Side-chain changes in a minibinder against a rhodanese domain

Our target is the rhodanese domain of ubiquitin carboxyl-terminal hydrolase 4 from Eremothecium gossypii.

Here is its sequence: ASGTVLLVDVRPRLDFMRCHIKSSSIICIEPVSFKESYTDIDLGKKSMITSPDAEIALFQDRDKFDYIVVYTQDSEKNKHNVQQQQLLVDLLINRSFEKALDRTKVFILAGGFSEWSNAHPDFCV

And here is the 69-residue minibinder we start from: MSLTERAKEIADKLMEKGIPAGVVYPAEDGNKNKLYILAFEKLKEESEEDKKEIEELLKEAEELWKEAN

Computed backbone of the complex, before any changes:
């Protein structure tokens, strides 16, 4: 498939800063920064408030991407990471009231960052 | 899974050609049997030989997706 992609890294900010997928369109949303009751409005007002301006801008344009690909450290091994990844995905799909994701499809990266970084270290920054 | 392994091989070959790509599955239904190979960015550094190989890989990815669905 082809189209524009926004990557969403659901790991702690320190882990993201140390190493993440190399992309011009990537943001970090920390697992501890959101909870089940949040909507996309809450993400913008509460979770992204301390993020770099570039990531906030990408987040605000989330509905302009063809795809959003969400990943965490291990997509199958750490149940808490999987739970927070799934919670964010559910939020984006079902509770996007400020910016509906009508044309944007949400995907999960198989294998998470652990598999990516092991297989493709030259595509990490 | 065999389909997952085949998808990763295609993604790895794309990455060897400089195209960041990954195996993804739809978040909406959580069904890992619905696998896609998605290119995350287009890189401009391509030879004509690489362009042909990339086109063949993307065609192979589309065929694999049809088998999975």
């Amino acid at each position: 498939a082809s189209g524009t992609v926004l990557l969403v890294d659901v790991r702690p900010r320190l882990d993201f800063m140390r190493c993440h997928i190399k992309s011009s369109s990537i943001i970090c949303i920390e697992p501890v920064s959101f909870k089940e009751s949040y909507t996309d409005i809450d993400l913008g007002k509460k979770s992204m408030i301390t993020s770099p301006d570039a990531e906030i801008a990408l987040f605000q344009d989330r509905d302009k991407f063809d795809y959003i690909v969400v990943y965490t450290q291990d997509s199958e091994k750490n149940k808490h990471n999987v739970q927070q990844q799934q919670l964010l995905v559910d939020l984006l799909i079902n509770r996007s009231f400020e910016k509906a994701l009508d044309r944007t499809k949400v995907f999960i990266l198989a294998g998470g960052f652990s598999e990516w970084s092991n297989a493709h270290p030259d595509f990490c920054v | 899974m065999s389909l997952t392994e085949r998808a990763k091989e295609i993604a790895d070959k794309l990455m060897e050609k400089g195209i960041p790509a990954g195996v993804v599955y739809p978040a909406e239904d959580g069904n890992k049997n619905k696998l896609y190979i998605l290119a995350f960015e287009k890189l401009k550094e391509e030879s004509e030989e690489d362009k042909k190989e990339i086109e063949e890989l993307l065609k192979e990815a589309e065929e694999l997706w049809k088998e999975a669905n």

Every structure and binding outcome that follows is a computed prediction, and nothing has been measured.

We begin with two binder mutations, Met15→Leu in the first helix and Tyr25→Arg in the first strand, and the design ranks worse than the start. Leucine keeps methionine's contacts with target Trp116, His120 and Phe123. Arginine keeps the backbone hydrogen bond to target Ile108 but loses tyrosine's contact with Ala110, and binder Glu41 drops a hydrogen bond to target Ser24. A flat ring may cover this surface better, though we cannot separate the two mutations.

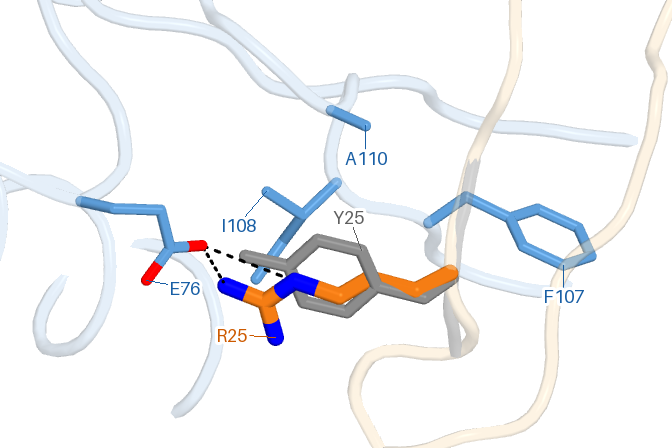
Tyr25→Arg near target Ile108 and Ala110, with the old side chain gray, the new one orange and target residues blue. Dashes in these pictures mark polar contacts in a single prediction; the text counts only contacts that most of the models share.

With Met15→Asn and the loop mutation Lys32→Tyr, predicted affinity holds about level, and the start remains the running best. Asparagine still touches target His120 and Phe123 but no longer Trp116. Tyrosine gives up the salt bridge to target Glu76 and finds no lasting partner. Neither lost contact seems essential in this setting.

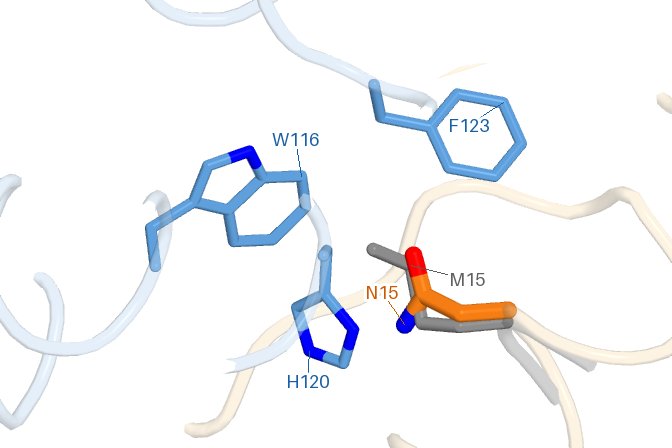
Met15→Asn beside target Trp116, His120 and Phe123.

Next comes Glu41→Gln in the second strand, which ranks about the same and is not kept. The hydrogen bonds to target Ser23 and Ser24 disappear, and glutamine only grazes Ser2 and Gly3. New contacts may compensate: binder Ala39 makes a backbone hydrogen bond to target Ala1 and touches Ser2, while binder Lys42 meets target Gly3.

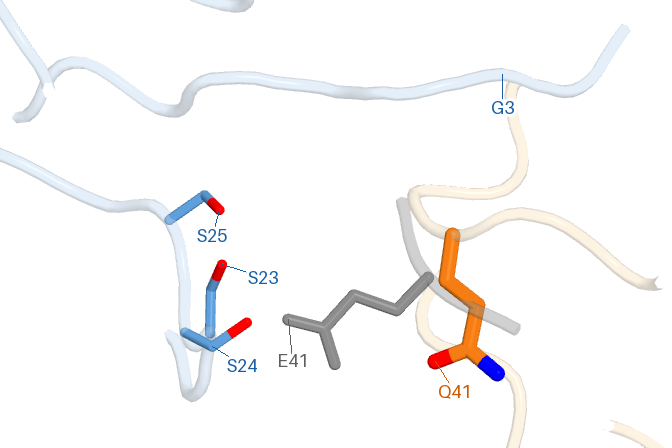
Glu41→Gln with target Gly3, Ser23 and Ser24.

What about Lys8→Arg, in the first helix? Predicted affinity is essentially unchanged, so lysine stays. Both side chains form a salt bridge with target Glu115, which suggests that either long, positively charged residue will do.

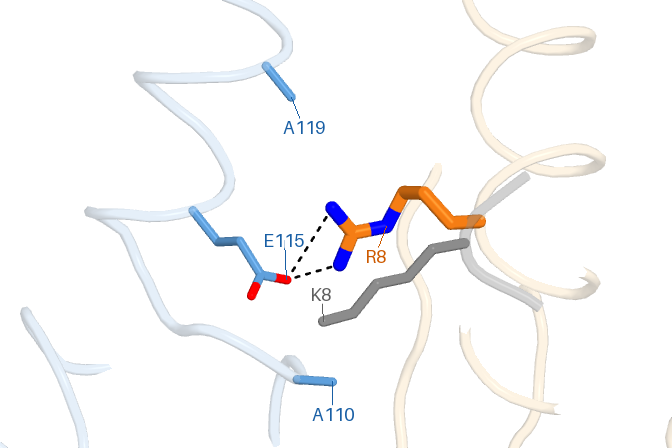
Lys8→Arg near target Glu115.

Now take Pro20→Ser in the first strand with Leu38→Ile in the second. This design ranks better and becomes the running best. Serine keeps proline's contact with target Phe123 but lets go of Trp116. Isoleucine stays against target Tyr67 and trades Ala1 and Val5 for Phe107. Binder Ala39 also gains a backbone hydrogen bond to target Ala1, and binder Leu43 reaches target Phe123. Isoleucine branches close to the backbone and generally suits strands, so it may help seat this one, but the gain belongs to the pair.

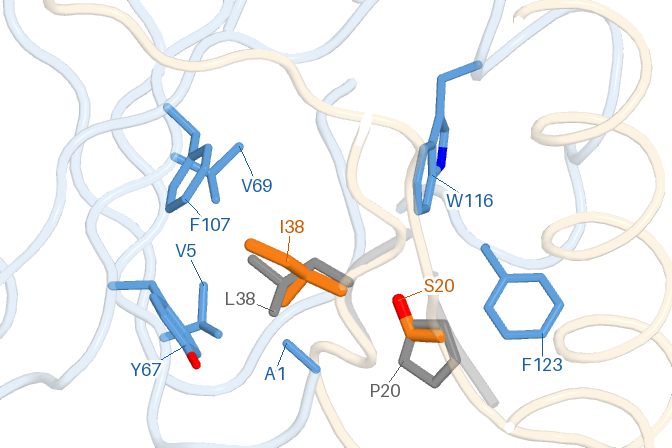
Leu38→Ile and Pro20→Ser with target Tyr67, Phe107, Trp116 and Phe123.

On that background, Ser20→Glu and its neighbor Ala21→Leu make predicted affinity fall sharply. Glutamate touches target Trp116 as well as Phe123, while leucine, like alanine, hardly reaches Trp116. Binder Ala39 loses its backbone bond to target Ala1. Placing a charge against aromatic rings may be costly, though the contacts do not fully explain so large a fall.

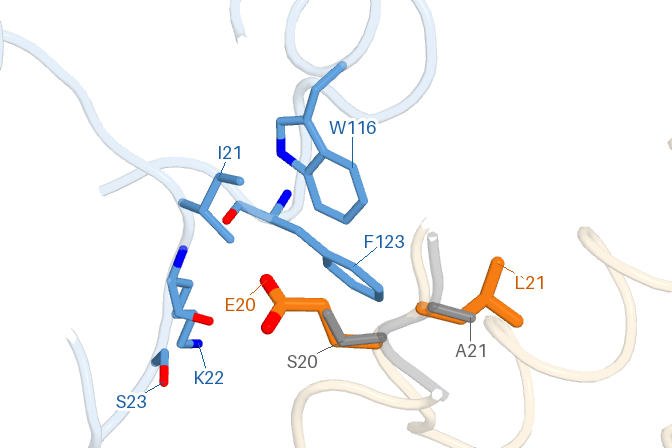
Ser20→Glu and Ala21→Leu near target Trp116 and Phe123.

The next design pairs Gly22→Ile in the first strand with Glu46→Pro in a loop. Predicted affinity rises, and both are carried forward. Glycine had little contact with target Leu109 and Trp116, whereas isoleucine rests against both. Position 46 makes no stable contact before or after. Filling a hydrophobic gap is a plausible reason, although proline could act indirectly. The gain comes even as binder Ser20, Val24 and Phe40 ease away from target Phe123, Leu109 and Val69, respectively.

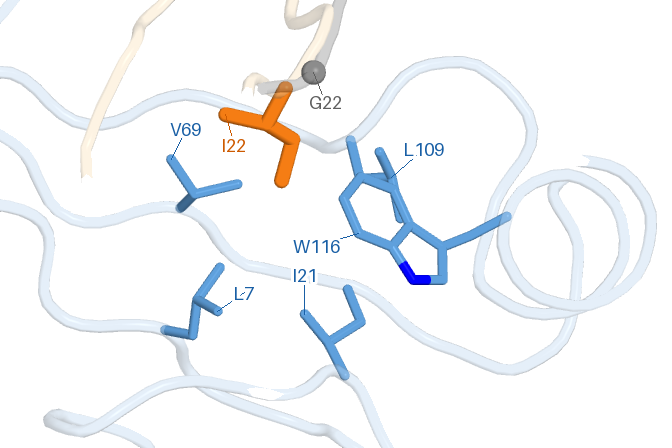
Gly22→Ile beside target Leu109 and Trp116.

We move to the second helix for Trp65→Glu, which ranks better and joins the running best. Tryptophan had no consistent contact with the target, while glutamate hydrogen-bonds to the backbone of target Ala1. Binder Glu41 loses some packing against target Ser23 and Ser24. Here we can credit a single mutation, and the new polar link to the beginning of the target chain is a likely reason.

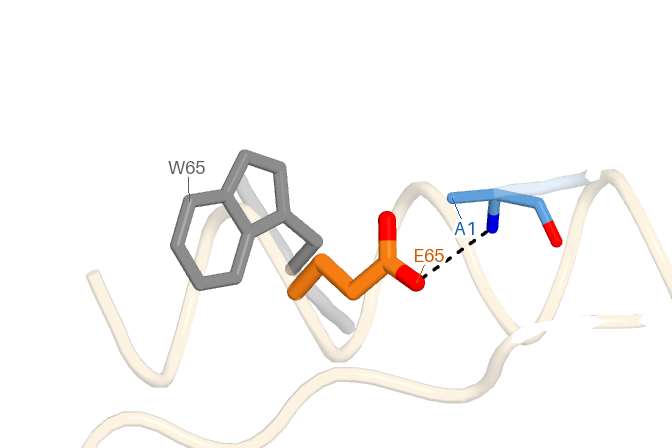
Trp65→Glu with target Ala1.

Put in Met15→Phe together with Ala27→Trp, in the loop after the first strand, and the design ranks far worse. Phenylalanine keeps the same partners as methionine. Alanine, however, sat against target Val89, Val106, Phe107 and Ile108, with a backbone hydrogen bond to Val106. Tryptophan touches target Gln86, Val89 and Ile108, and that bond is gone. The large ring probably lifts the loop out of a tight site.

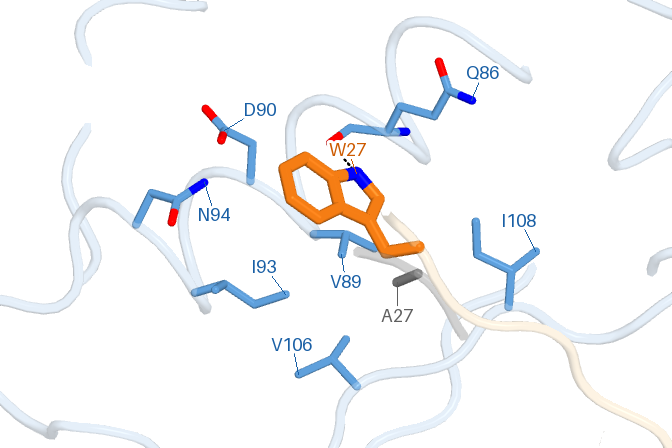
Ala27→Trp among target Gln86, Val89, Val106 and Ile108.

With Asp12→Leu in the first helix and Phe40→Leu in the second strand, predicted affinity falls. At position 12, a hydrogen bond to target His120 becomes simple packing. At position 40, the smaller side chain keeps target Val5 but misses Leu7, and neighboring binder Ala39 loses its backbone bonds to target Ala1 and Gly3. Either mutation could be responsible.

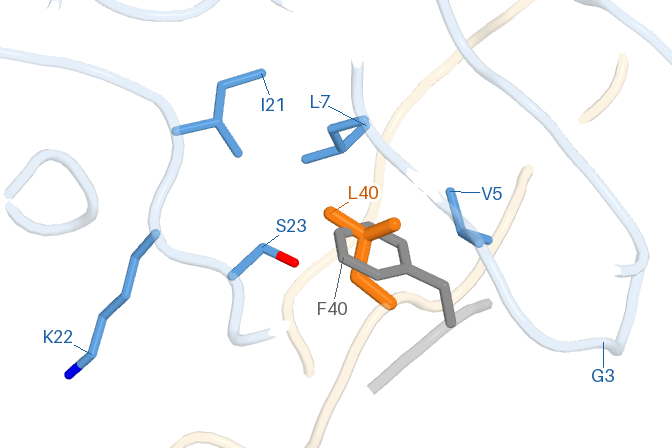
Phe40→Leu near target Gly3, Val5 and Leu7.

Now consider Val24→Ile, in the first strand, with Lys32→His. The pair ranks far worse than the running best. Isoleucine touches the same target residues as valine, Val69, Phe107 and Ile108, but binder Ile38 loses its hold on target Phe107. Histidine gives up the salt bridge to target Glu76. Losing that bridge was tolerated earlier, so we might suspect crowding by the extra carbon at position 24, though the background has changed and neither mutation is tested alone.

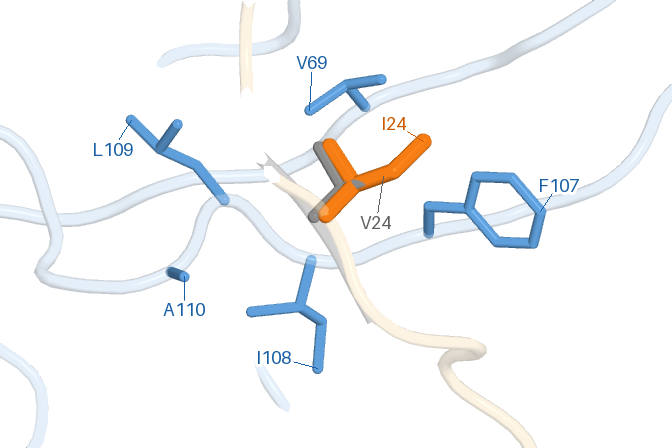
Val24→Ile beside target Val69, Phe107 and Ile108.

Ser20→Gly plus Ala27→Asn brings a steep fall in predicted affinity. Glycine removes only a faint contact with target Phe123, though it may loosen the strand. Asparagine hydrogen-bonds to target Gln86 and touches Val89 and Ile93, but abandons Val106, Phe107 and Ile108, backbone bond included. Binder Tyr25 also stops packing against target Ile108. The new side-chain bond looks like a poor exchange for alanine's close fit.

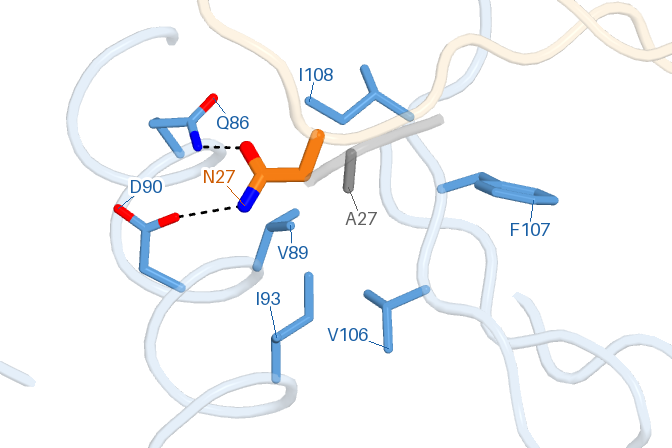
Ala27→Asn with target Gln86, Val89, Ile93 and Val106.

Asp12→Leu returns, this time with Phe40→Gln, and the design ranks worse. Again the hydrogen bond to target His120 gives way to packing, and position 40 keeps target Val5 while losing Leu7. Binder Ile22 also slips off target Leu109 and Trp116, and binder Glu41 loses its bond to the backbone of target Ser24. A polar amide may suit this hydrophobic patch poorly, but the shared mutation at position 12 could account for both setbacks.

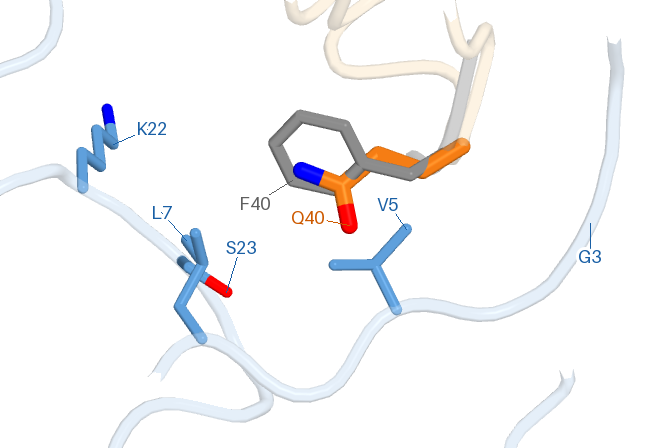
Phe40→Gln near target Val5 and Leu7.

Suppose we combine Ala27→Ile with Ile38→Leu, which restores the starting residue there. Predicted affinity falls a long way. Isoleucine at 27 touches target Gln86, Val89 and Ile108 but lacks the backbone bond to Val106, just as tryptophan did. Leucine at 38 keeps target Tyr67, and both positions lose target Phe107. This fits a size limit at position 27, although the reversal at 38 may contribute.

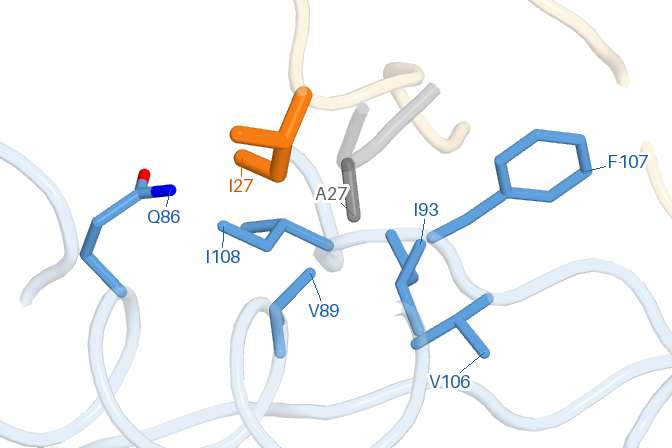
Ala27→Ile among target Gln86, Val89, Val106 and Ile108.

Two first-strand mutations, Ile22→Thr and Val24→Ile, give a design that ranks worse. Both positions keep their target partners, though threonine offers Leu109 and Trp116 less hydrophobic surface. Binder Ala39 loses its backbone bond to target Gly3, and binder Ile38 again leaves target Phe107. Seeing that shift in both designs with Ile24 hints that extra bulk there disturbs the second strand.

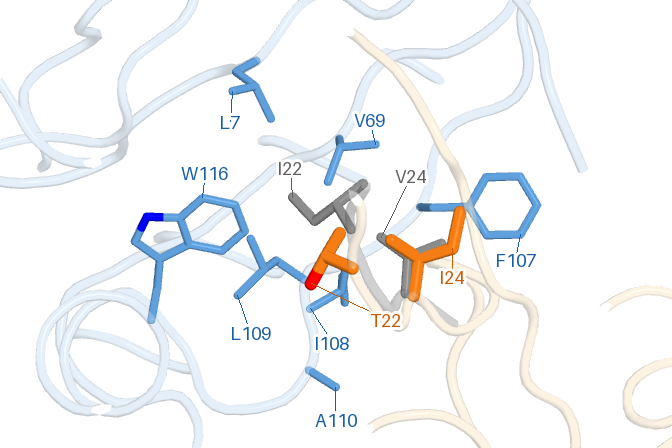
Val24→Ile and Ile22→Thr with target Val69, Phe107, Leu109 and Trp116.

For Lys8→Leu with Glu41→Ile, the ranking is far worse. Leucine cannot form the salt bridge and only brushes target Glu115, while isoleucine loses the hydrogen bonds to target Ser24 and makes no lasting contact. Both swap a polar interaction for a greasy side chain with little to rest on, so both may share the cost.

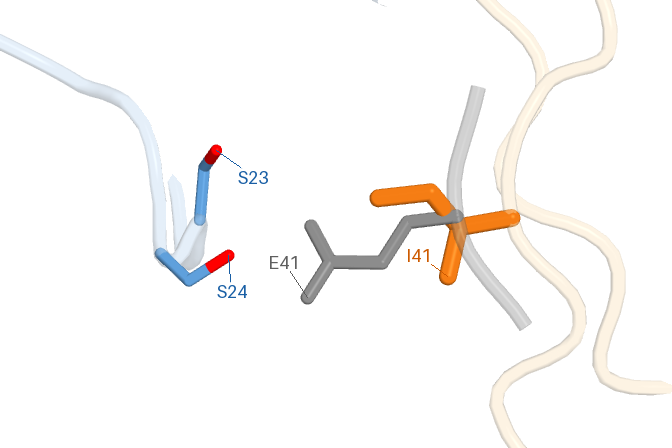
Glu41→Ile beside target Ser23 and Ser24.

Here is Glu41→Asn on its own, and predicted affinity falls sharply. Asparagine is polar, yet it loses the hydrogen bonds to target Ser24 and settles on no other partner, perhaps because it is too short. Glutamine lost those bonds without penalty in the starting design, but there its neighbors gained contacts, and here they do not.

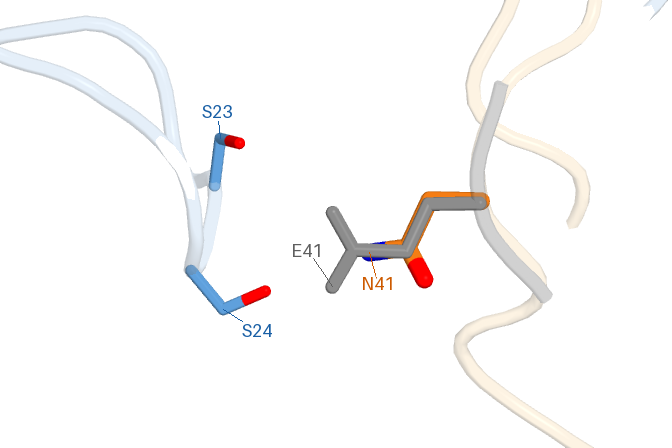
Glu41→Asn near target Ser23 and Ser24.

At the same position, Glu41→Phe ranks far worse than the running best. The ring merely skims target Lys22 and Ser24 and cannot replace glutamate's hydrogen bonds. Size alone, it seems, does not satisfy this polar loop.

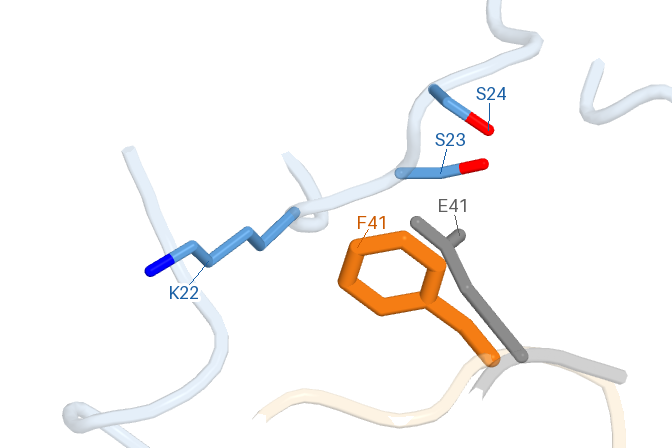
Glu41→Phe with target Lys22, Ser23 and Ser24.

So the best design overall carries Pro20→Ser, Gly22→Ile, Leu38→Ile, Glu46→Pro and Trp65→Glu. It ranks far better than the start, and its interface is predicted with confidence.

Its sequence is: MSLTERAKEIADKLMEKGISAIVVYPAEDGNKNKLYIIAFEKLKEPSEEDKKEIEELLKEAEELEKEAN

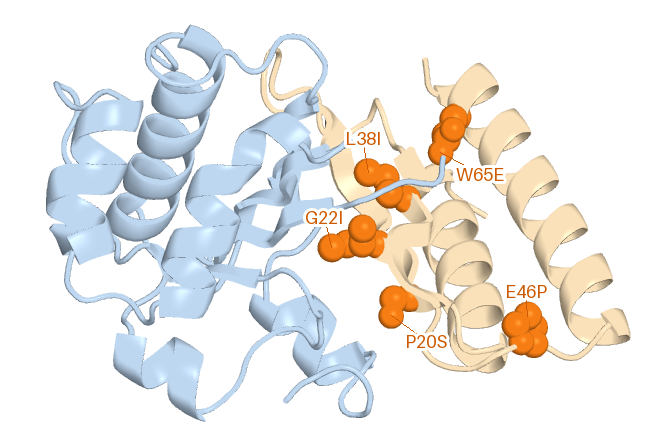
The whole final complex, with the target pale blue, the binder pale orange and the side chains that differ from the start as orange spheres.

What, then, does this target want? The predictions favor a binder that pairs with it backbone to backbone: binder Val23, Tyr25 and Ala27 with target Ala110, Ile108 and Val106, and binder Ile37 and Ala39 with the beginning of the target chain. Around those bonds they favor closely fitted hydrophobic side chains. Binder Ile22 covers target Leu109 and Trp116, binder Val24 and Ile38 share target Phe107, binder Tyr25 lies over target Ile108 and Ala110, and binder Phe40 spans target Val5 and Leu7. Most of these preferences come from paired mutations, so they remain inferences.

At the polar sites, the clearest evidence is for glutamate at binder positions 41 and 65, facing target Ser24 and Ala1. The best design also keeps a positive charge at position 8 for target Glu115 and a hydrogen-bonding residue at 12 for target His120. What the predictions suggest avoiding is anything bulkier than alanine at 27 or valine at 24, a short polar or a hydrophobic residue at 41, and glutamate at 20 combined with leucine at 21. They favor adding bulk where there is a gap to fill, and staying small where the two backbones need to meet.